Interviewer: What surface of the target does this binder cover?

Designer: A stretch of beta strands and adjoining loops, rich in aromatic residues and threonines, on a Roseibium protein annotated as dihydrodipicolinate reductase. The structures and binding outcomes discussed here all come from computer prediction, and none is measured.

Interviewer: The target sequence is: MTRLAALLIPTLIAGSALAAETRLSGGEITALLPEITAKTYDTFQTFSEDGSTDYRASGRPSTGRWRVEDNRYCSTWNTGGTPIWTCYEVLRDGDTLIWVDPNGERTVNTIERK

The starting minibinder, 78 residues long, is: MPVVELLELEKVEGKQYRGNVIYEGKKKLAQIVLSDDPEEDPVKNALLPLPNGYINLDFLDEEDREDFAQQVLEKINQ

Backbone model:
Amino acid sequence: MTRLAALLIPTLIAGSALAAETRLSGGEITALLPEITAKTYDTFQTFSEDGSTDYRASGRPSTGRWRVEDNRYCSTWNTGGTPIWTCYEVLRDGDTLIWVDPNGERTVNTIERK
Amino acid sequence: MPVVELLELEKVEGKQYRGNVIYEGKKKLAQIVLSDDPEEDPVKNALLPLPNGYINLDFLDEEDREDFAQQVLEKINQ
């Protein structure tokens, strides 16, 4: 035990027990998304119960579709071509919402109630 | 080092393929549609999907798009 005391000054940093990420079920995703705005530092996205979704980055809008499959959030975007859907695990930690893609890459958002 | 490096490619359906790429030092999914017309650019469309949109690889200049198309053809022929 080389330096037990070294981390005592940040003993309250052990708040890692408060930073638990929870994977949302499909039902939880369906109930949550229409009620929130998901934001990053320069983007925000809203979700409609009818399966439409709107994304804005620096004021530039994009429109797409969303749905839930196998407890995952899936989306596709209007690009003028054949729709291709990608599905993400959804993790939540308080006001933090995290999309996890099939490679494990995370996209972190802050959520706000509409 | 190419702007977009294709790691592998697998057929999804018809002319639609998917594979992992390295873009900006990160491993990303790519969705690729090939042209049906042999006189056209072999890659008709290429997207890096995001949960909140996509990155369309048509922003690349012509040289980088041609490099990516060549990488795709090489993987198909392996």

Each candidate mutates the template, meaning the best binder so far. Take L29P with Q31V. Leu29 rests against the target's Pro102, while Gln31 touches its Ile84 and hydrogen-bonds to its Thr86. Does the pair weaken or strengthen binding?

Designer: It strengthens predicted binding, so this becomes the template. Pro29 still meets Pro102, and Val31 still meets Ile84. The Thr86 bond goes, as does a backbone bond from binder Gly53 to target Trp77. Compact, nonpolar side chains may suit these greasy partners, but neither mutation can be credited alone.

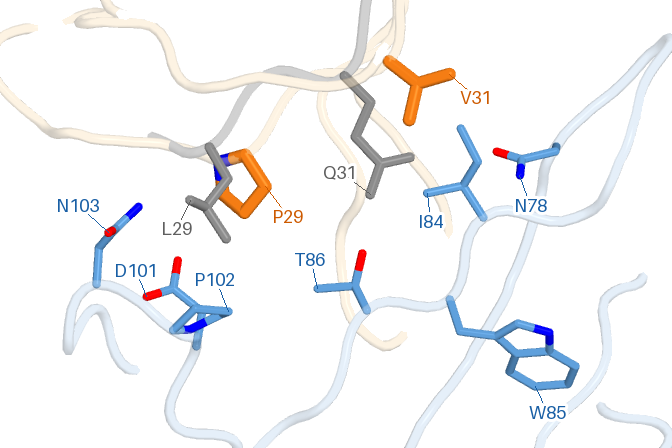
L29P and Q31V near target Ile84, Thr86 and Pro102, with old side chains in gray, new ones in orange and target residues in blue. Each close-up shows one of several predicted models, with close polar atoms joined by dashes; the description keeps to bonds found in a majority of the models.

Interviewer: In this template, Leu47 has no consistent contact with the target. Predict the consequence of L47Y.

Designer: Probably stronger engagement, and the mutation is carried forward. Tyr47 lies against target Thr79 and hydrogen-bonds to it, and the binder's Gly53 regains its bond to Trp77. Threonine offers both a methyl and a hydroxyl, so a ring with a polar tip plausibly suits it.

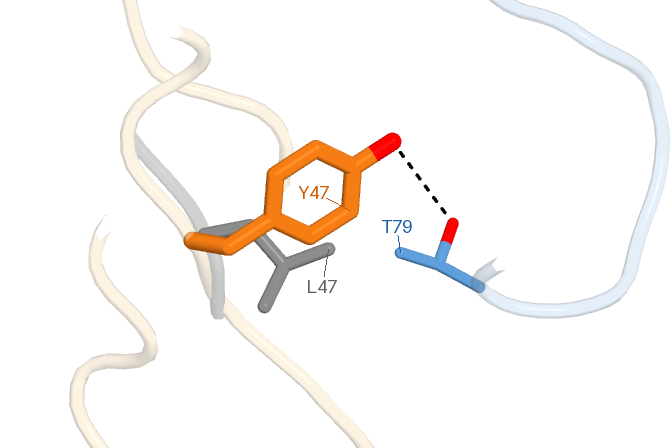
L47Y beside target Thr79.

Interviewer: Glu13 only grazes target Thr82, and Leu50's backbone bonds to target Trp77 and Tyr88. Would a variant with E13Q and L50P beat the template?

Designer: Probably not; it is predicted to fall far short. Gln13 bonds to Thr82. Pro50 leans on Trp77, but its backbone now bonds to target Ser75 and Tyr88, and the neighbouring Pro51 loses its bonds to target Gln45 and Tyr73. I suspect proline's constrained backbone reshapes this binder loop, though the mutations aren't separated.

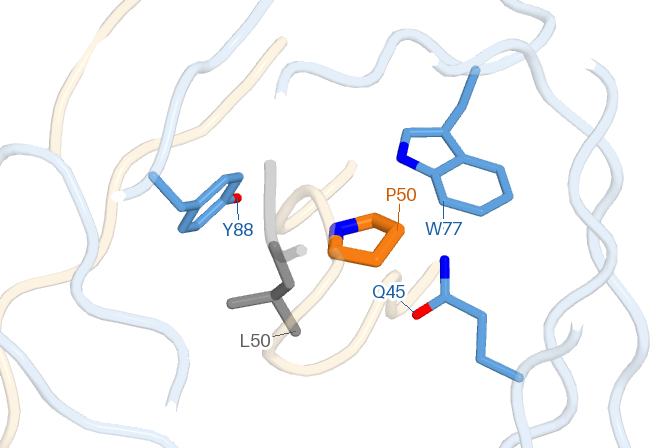
L50P with target Gln45, Trp77 and Tyr88.

Interviewer: Consider Y47I with Y54L. Tyr47 touches and bonds to target Thr79, and Tyr54 lies against both that residue and target Trp77. Is binding weaker or stronger?

Designer: Weaker, by prediction. Ile47 still touches Thr79 but cannot hydrogen-bond through its side chain, and Leu54 keeps only Trp77. The binder's Pro49 also leaves target Thr86. Smaller aliphatic groups seem to cover this patch less well than the rings, though either mutation could be responsible.

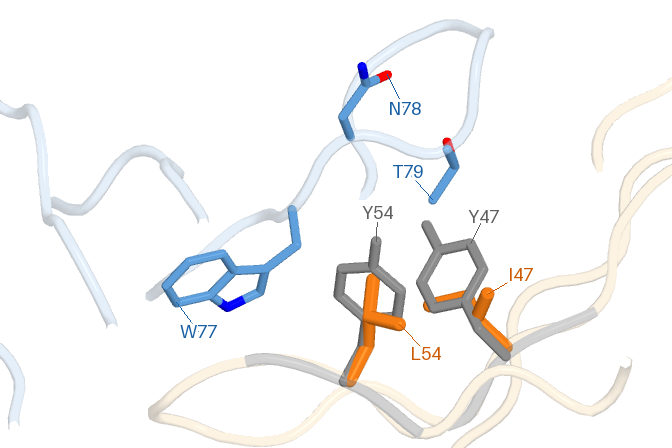
Y47I and Y54L around target Trp77, Asn78 and Thr79.

Interviewer: Leu50 holds target Trp77 and Tyr88 through its backbone. What would L50V alone do to engagement?

Designer: Probably weaken it greatly. Val50 keeps only the Tyr88 bond. The binder's Pro51 trades its bond to target Gln45 for one to Ser75, and Pro29 slips off target Pro102. Valine branches right beside the backbone, which may disturb a loop shape that leucine supports.

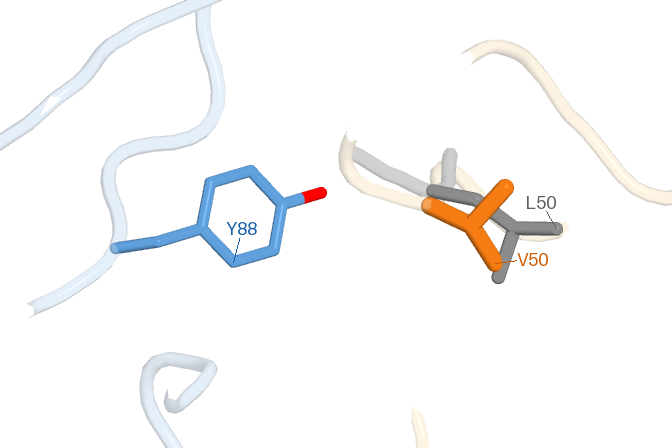
L50V next to target Tyr88.

Interviewer: Leu73, in the binder's helix, makes no regular target contact. If L73F were built, would it outdo the template?

Designer: Probably not; they'd be about even. Phe73 makes no regular contact either, so the larger side chain appears to be tolerated away from the interface. The template stays as it is.

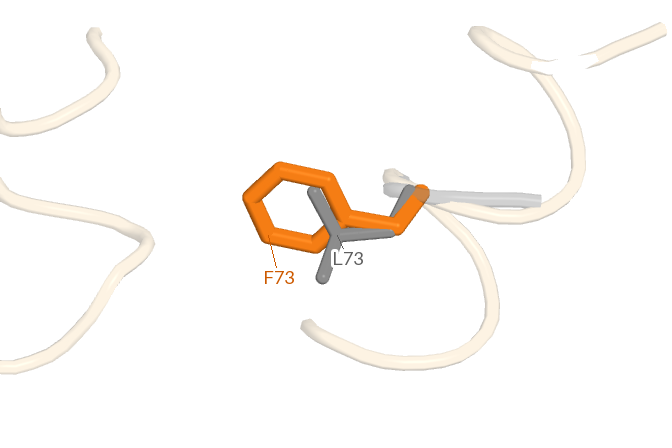
L73F, with no target residue near enough to be drawn.

Interviewer: Glu13 brushes target Thr82. Does E13D weaken or strengthen binding?

Designer: Neither; predicted binding is steady. Asp13 keeps the charge and the same marginal contact. Shortening a side chain that contributes so little presumably costs little.

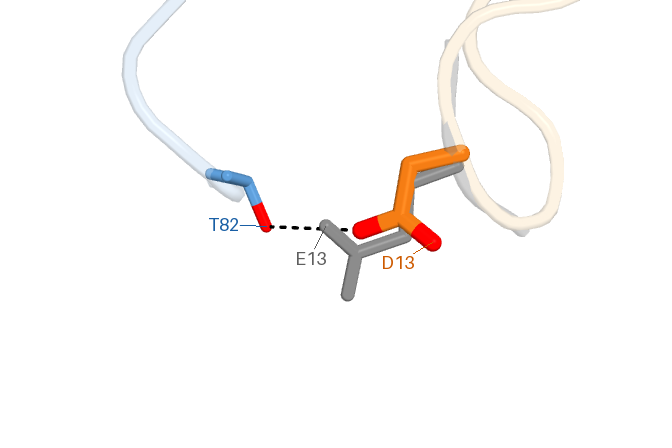
E13D near target Thr82.

Interviewer: Asn52, in the binder's loop, sits against target Tyr55. What do you predict for N52K?

Designer: Probably weaker engagement. Lys52 keeps Tyr55 and even adds hydrogen bonds to target Thr43 and Asn109, so the contacts don't explain the decline. Confining a flexible, charged side chain may cost more than those bonds return.

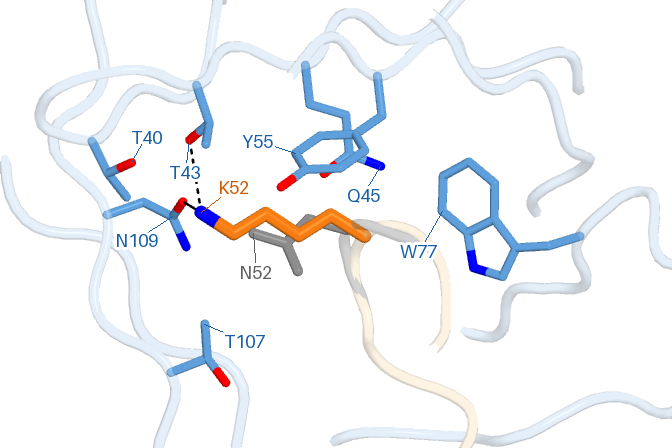
N52K among target Thr43, Tyr55 and Asn109.

Interviewer: Pro51 nestles among target Tyr88, Trp99 and Thr107, and its backbone bonds to target Gln45 and Tyr73. Would P51W bind better than the template?

Designer: Probably not; it is expected to fall far short. The prediction no longer places the binder reliably, so I can't describe new contacts. Proline's small ring fits well against aromatic faces and also stiffens the loop. Tryptophan is likely too large for that pocket, and it gives up the stiffness.

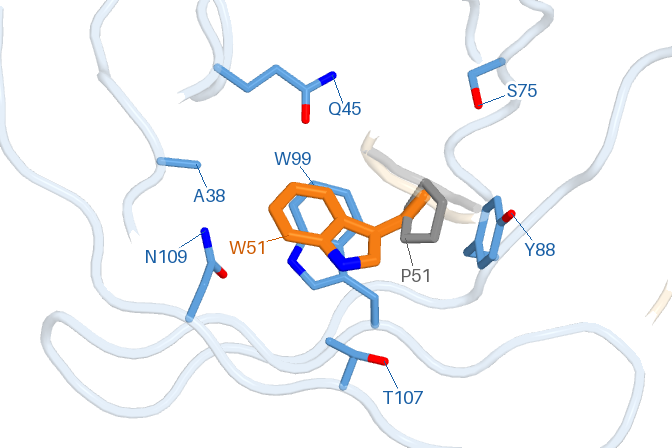
P51W with target Gln45, Tyr88, Trp99 and Thr107.

Interviewer: Take K27R with G53I. Lys27 touches target Asn103 and bonds to it through the backbone, while Gly53's backbone bonds to target Trp77. Do they strengthen or weaken binding?

Designer: They weaken predicted binding sharply, and again no dependable bound arrangement emerges. Lysine to arginine is conservative, whereas isoleucine adds bulk and restricts the backbone at a loop glycine. That makes G53I my suspect, but this pair can't prove it.

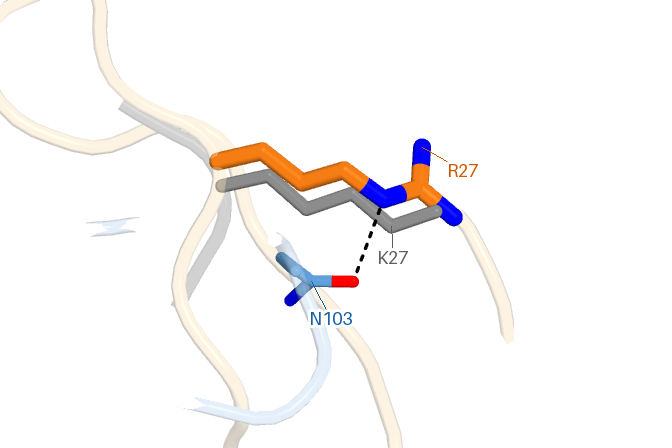
K27R beside target Asn103.

Interviewer: Return to Leu50, with its backbone bonds to target Trp77 and Tyr88. Predict the effect of L50F.

Designer: Probably weaker engagement, though the drop is smaller than with valine. Phe50 preserves both bonds, and the binder's Pro51 gains side-chain contact with target Tyr73, so the contacts give no clear reason. Leucine's particular size and shape may simply fit the loop better.

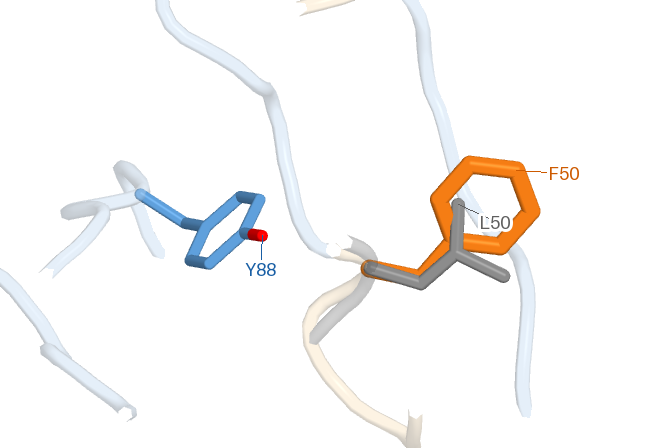
L50F next to target Tyr88.

Interviewer: Asn52 rests on target Tyr55. Assuming N52L were built, would it beat the template?

Designer: Probably not; they'd be level, so it isn't kept. Leu52 spreads over target Ala38, Gln45, Tyr55 and Asn109, and the binder's Gly53 and Tyr54 gain bonds to target Gln45 and Ser62, respectively. Meanwhile Leu50 loses its bond to Trp77, and Pro51 its bonds to Gln45 and Tyr73. The gains and losses seem to cancel.

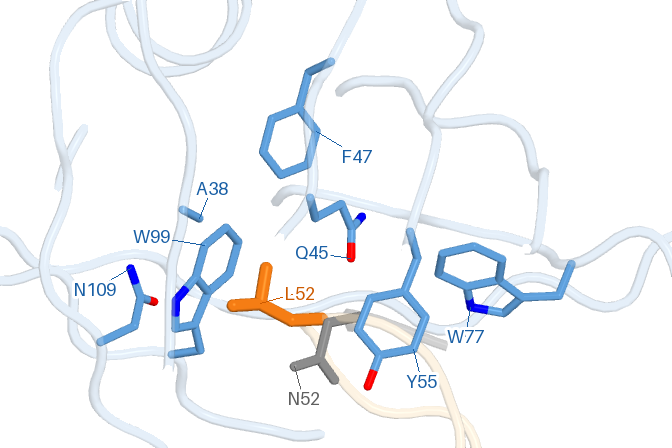
N52L among target Ala38, Gln45, Tyr55 and Asn109.

Interviewer: Lys26 lies against target Glu105. Does K26V weaken or strengthen binding?

Designer: Neither, as far as the prediction can tell. Val26 touches Glu105 too. A lysine beside a glutamate might look like an important charge pair, but the positive charge apparently adds little here.

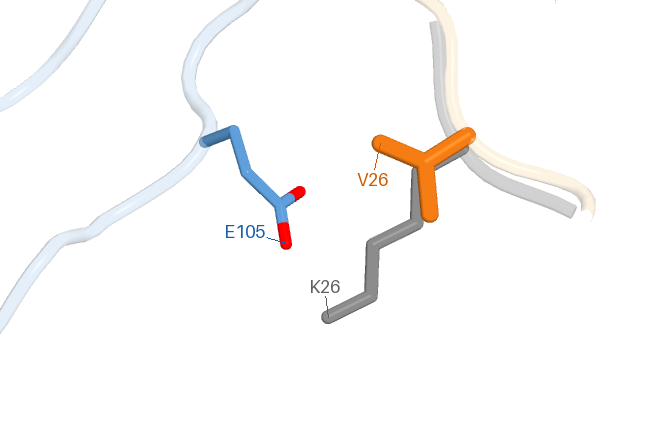
K26V beside target Glu105.

Interviewer: What follows from L50K with N52Q? Leu50's backbone bonds to target Trp77 and Tyr88, and Asn52 touches target Tyr55.

Designer: Probably weaker engagement. Gln52 reaches target Gln45 as well as Tyr55, but Lys50 loses the Trp77 bond, and the binder's Pro29 leaves target Pro102. This resembles other replacements of Leu50, although the glutamine may share the responsibility.

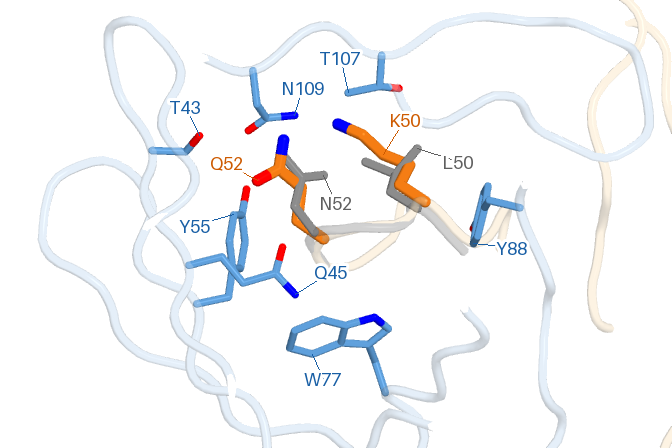
L50K and N52Q with target Gln45, Tyr55, Trp77 and Tyr88.

Interviewer: L50A with P51F changes both the leucine bonded to target Trp77 and Tyr88 and the proline lodged among target Tyr88, Trp99 and Thr107. Would that variant surpass the template?

Designer: Probably not; it would fall well short, with the binder's modelled position left uncertain. A large aromatic at position 51 may overfill the pocket, as tryptophan seemed to, while alanine may give the loop too little support. Their shares can't be told apart.

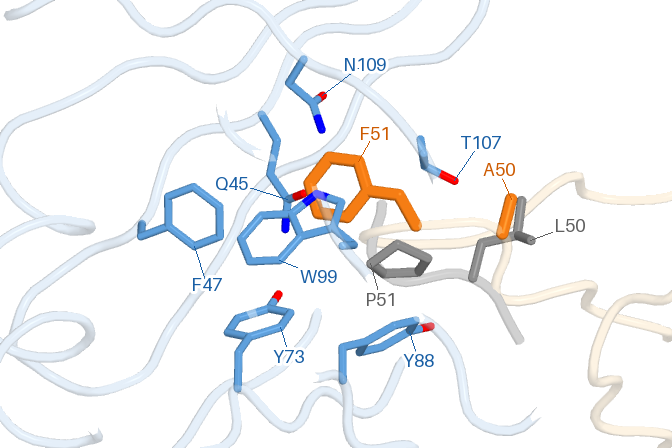
L50A and P51F near target Tyr88, Trp99 and Thr107.

Interviewer: Tyr47 covers target Thr79 and hydrogen-bonds to it. Is binding stronger or weaker with Y47N?

Designer: It is predicted to weaken. Asn47 has no lasting target contact. The binder's Tyr54 also loses Thr79, Gln16 stops resting on target Thr82, and Pro29 leaves target Pro102. Polarity alone seems insufficient; tyrosine's reach and broad ring probably matter too.

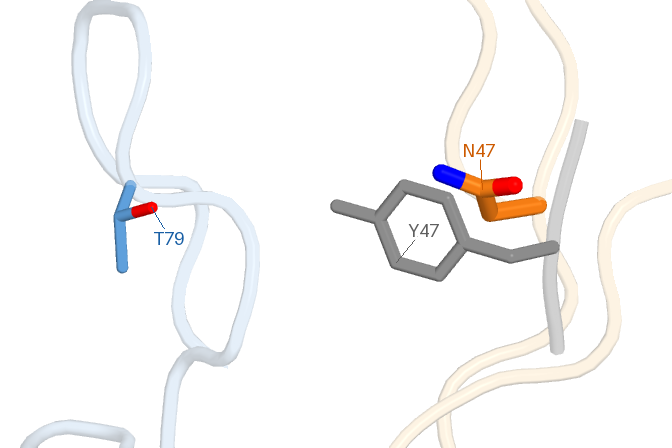
Y47N beside target Thr79.

Interviewer: Gln16 touches target Thr82 and Ile84, and hydrogen-bonds to Thr82's backbone. Predict the consequence of Q16Y.

Designer: Probably stronger engagement, and this becomes the template. Tyr16 keeps those interactions and extends over target Gly81. Glycine leaves the backbone exposed, so a flat ring can plausibly lie close to that target loop while the hydroxyl supplies the bond.

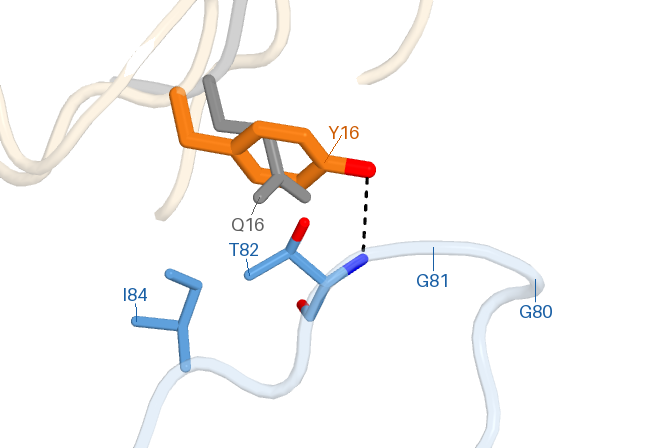
Q16Y against target Gly81, Thr82 and Ile84.

Interviewer: Consider Y16F with L50I. Tyr16 covers target Gly81, Thr82 and Ile84 and bonds to Thr82's backbone, while Leu50 bonds to target Trp77 and Tyr88. Would this beat the template?

Designer: Probably not; it is predicted to trail by a wide margin. Phe16 covers the same residues but lacks the hydroxyl for the bond. Ile50 loses its Trp77 bond, and the binder's Pro51 and Pro29 lose target Thr107 and Pro102, respectively. Isoleucine branches like valine, which did badly there alone, so I can't assign the drop to the missing hydroxyl.

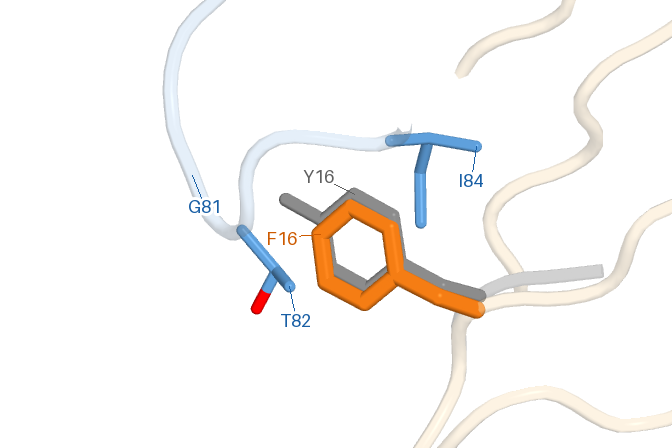
Y16F against target Gly81, Thr82 and Ile84.

Interviewer: Gly53 bonds through its backbone to target Trp77. Does G53V, by itself, weaken or strengthen binding?

Designer: It weakens predicted binding greatly. Val53 touches target Tyr55, but neither it nor Leu50 bonds to Trp77 any longer. Farther off, the binder's Tyr16 shifts its bond from target Thr82 to Gly81, and Pro29 loses target Pro102. The loop probably needs glycine's small size or backbone freedom, which would also fit the result with G53I.

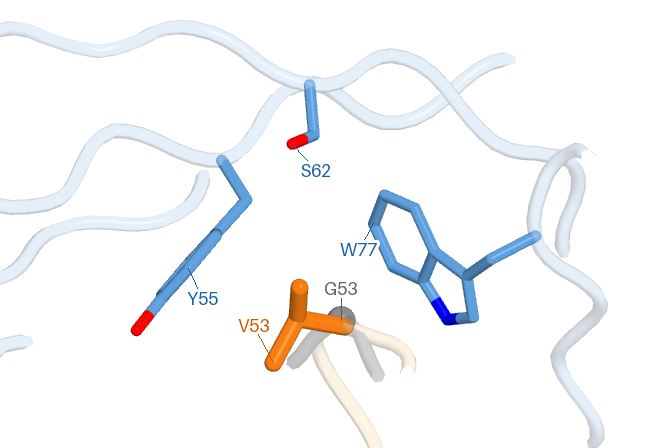
G53V among target Tyr55, Ser62 and Trp77.

Interviewer: Which design comes out best overall?

Designer: The one carrying Q16Y, L29P, Q31V and L47Y. It is predicted to bind far better than the starting design, with a confidently modelled interface.

Its sequence is: MPVVELLELEKVEGKYYRGNVIYEGKKKPAVIVLSDDPEEDPVKNAYLPLPNGYINLDFLDEEDREDFAQQVLEKINQ

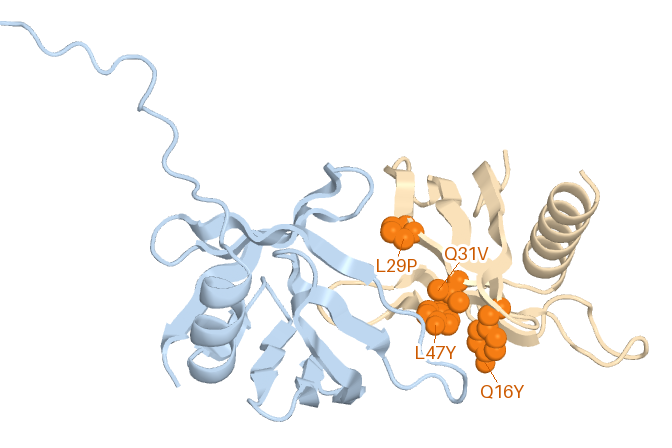
The final complex, with the target in pale blue, the binder in pale orange and side chains that differ from the start as orange spheres.

Interviewer: So what does this target want from a binder?

Designer: Above all, the predictions favor keeping the binder loop of Leu50, Pro51 and Gly53. Its backbone bonds to target Gln45, Tyr73, Trp77 and Tyr88, and its proline sits among target Tyr88, Trp99 and Thr107. Every candidate that alters one of those binder residues fares worse.

Around that loop, they favor tyrosines that combine surface coverage with a hydrogen bond: Tyr47 at target Thr79, and Tyr16 along target Gly81, Thr82 and Ile84. Binder Tyr54, spanning Trp77 and Thr79, looks worth keeping, though it is never changed alone. Compact, nonpolar Pro29 and Val31 are favored as a pair, facing target Pro102 and Ile84. Binder positions 13, 26 and 73 tolerate the single mutations tried, and position 52 accepts leucine.

They argue against branching beside the backbone at binder positions 50 and 53, large aromatics at 51, lysine at 52 and a short polar side chain at 47. Extra contacts alone don't ensure better predicted binding, especially when they displace the loop's backbone bonds.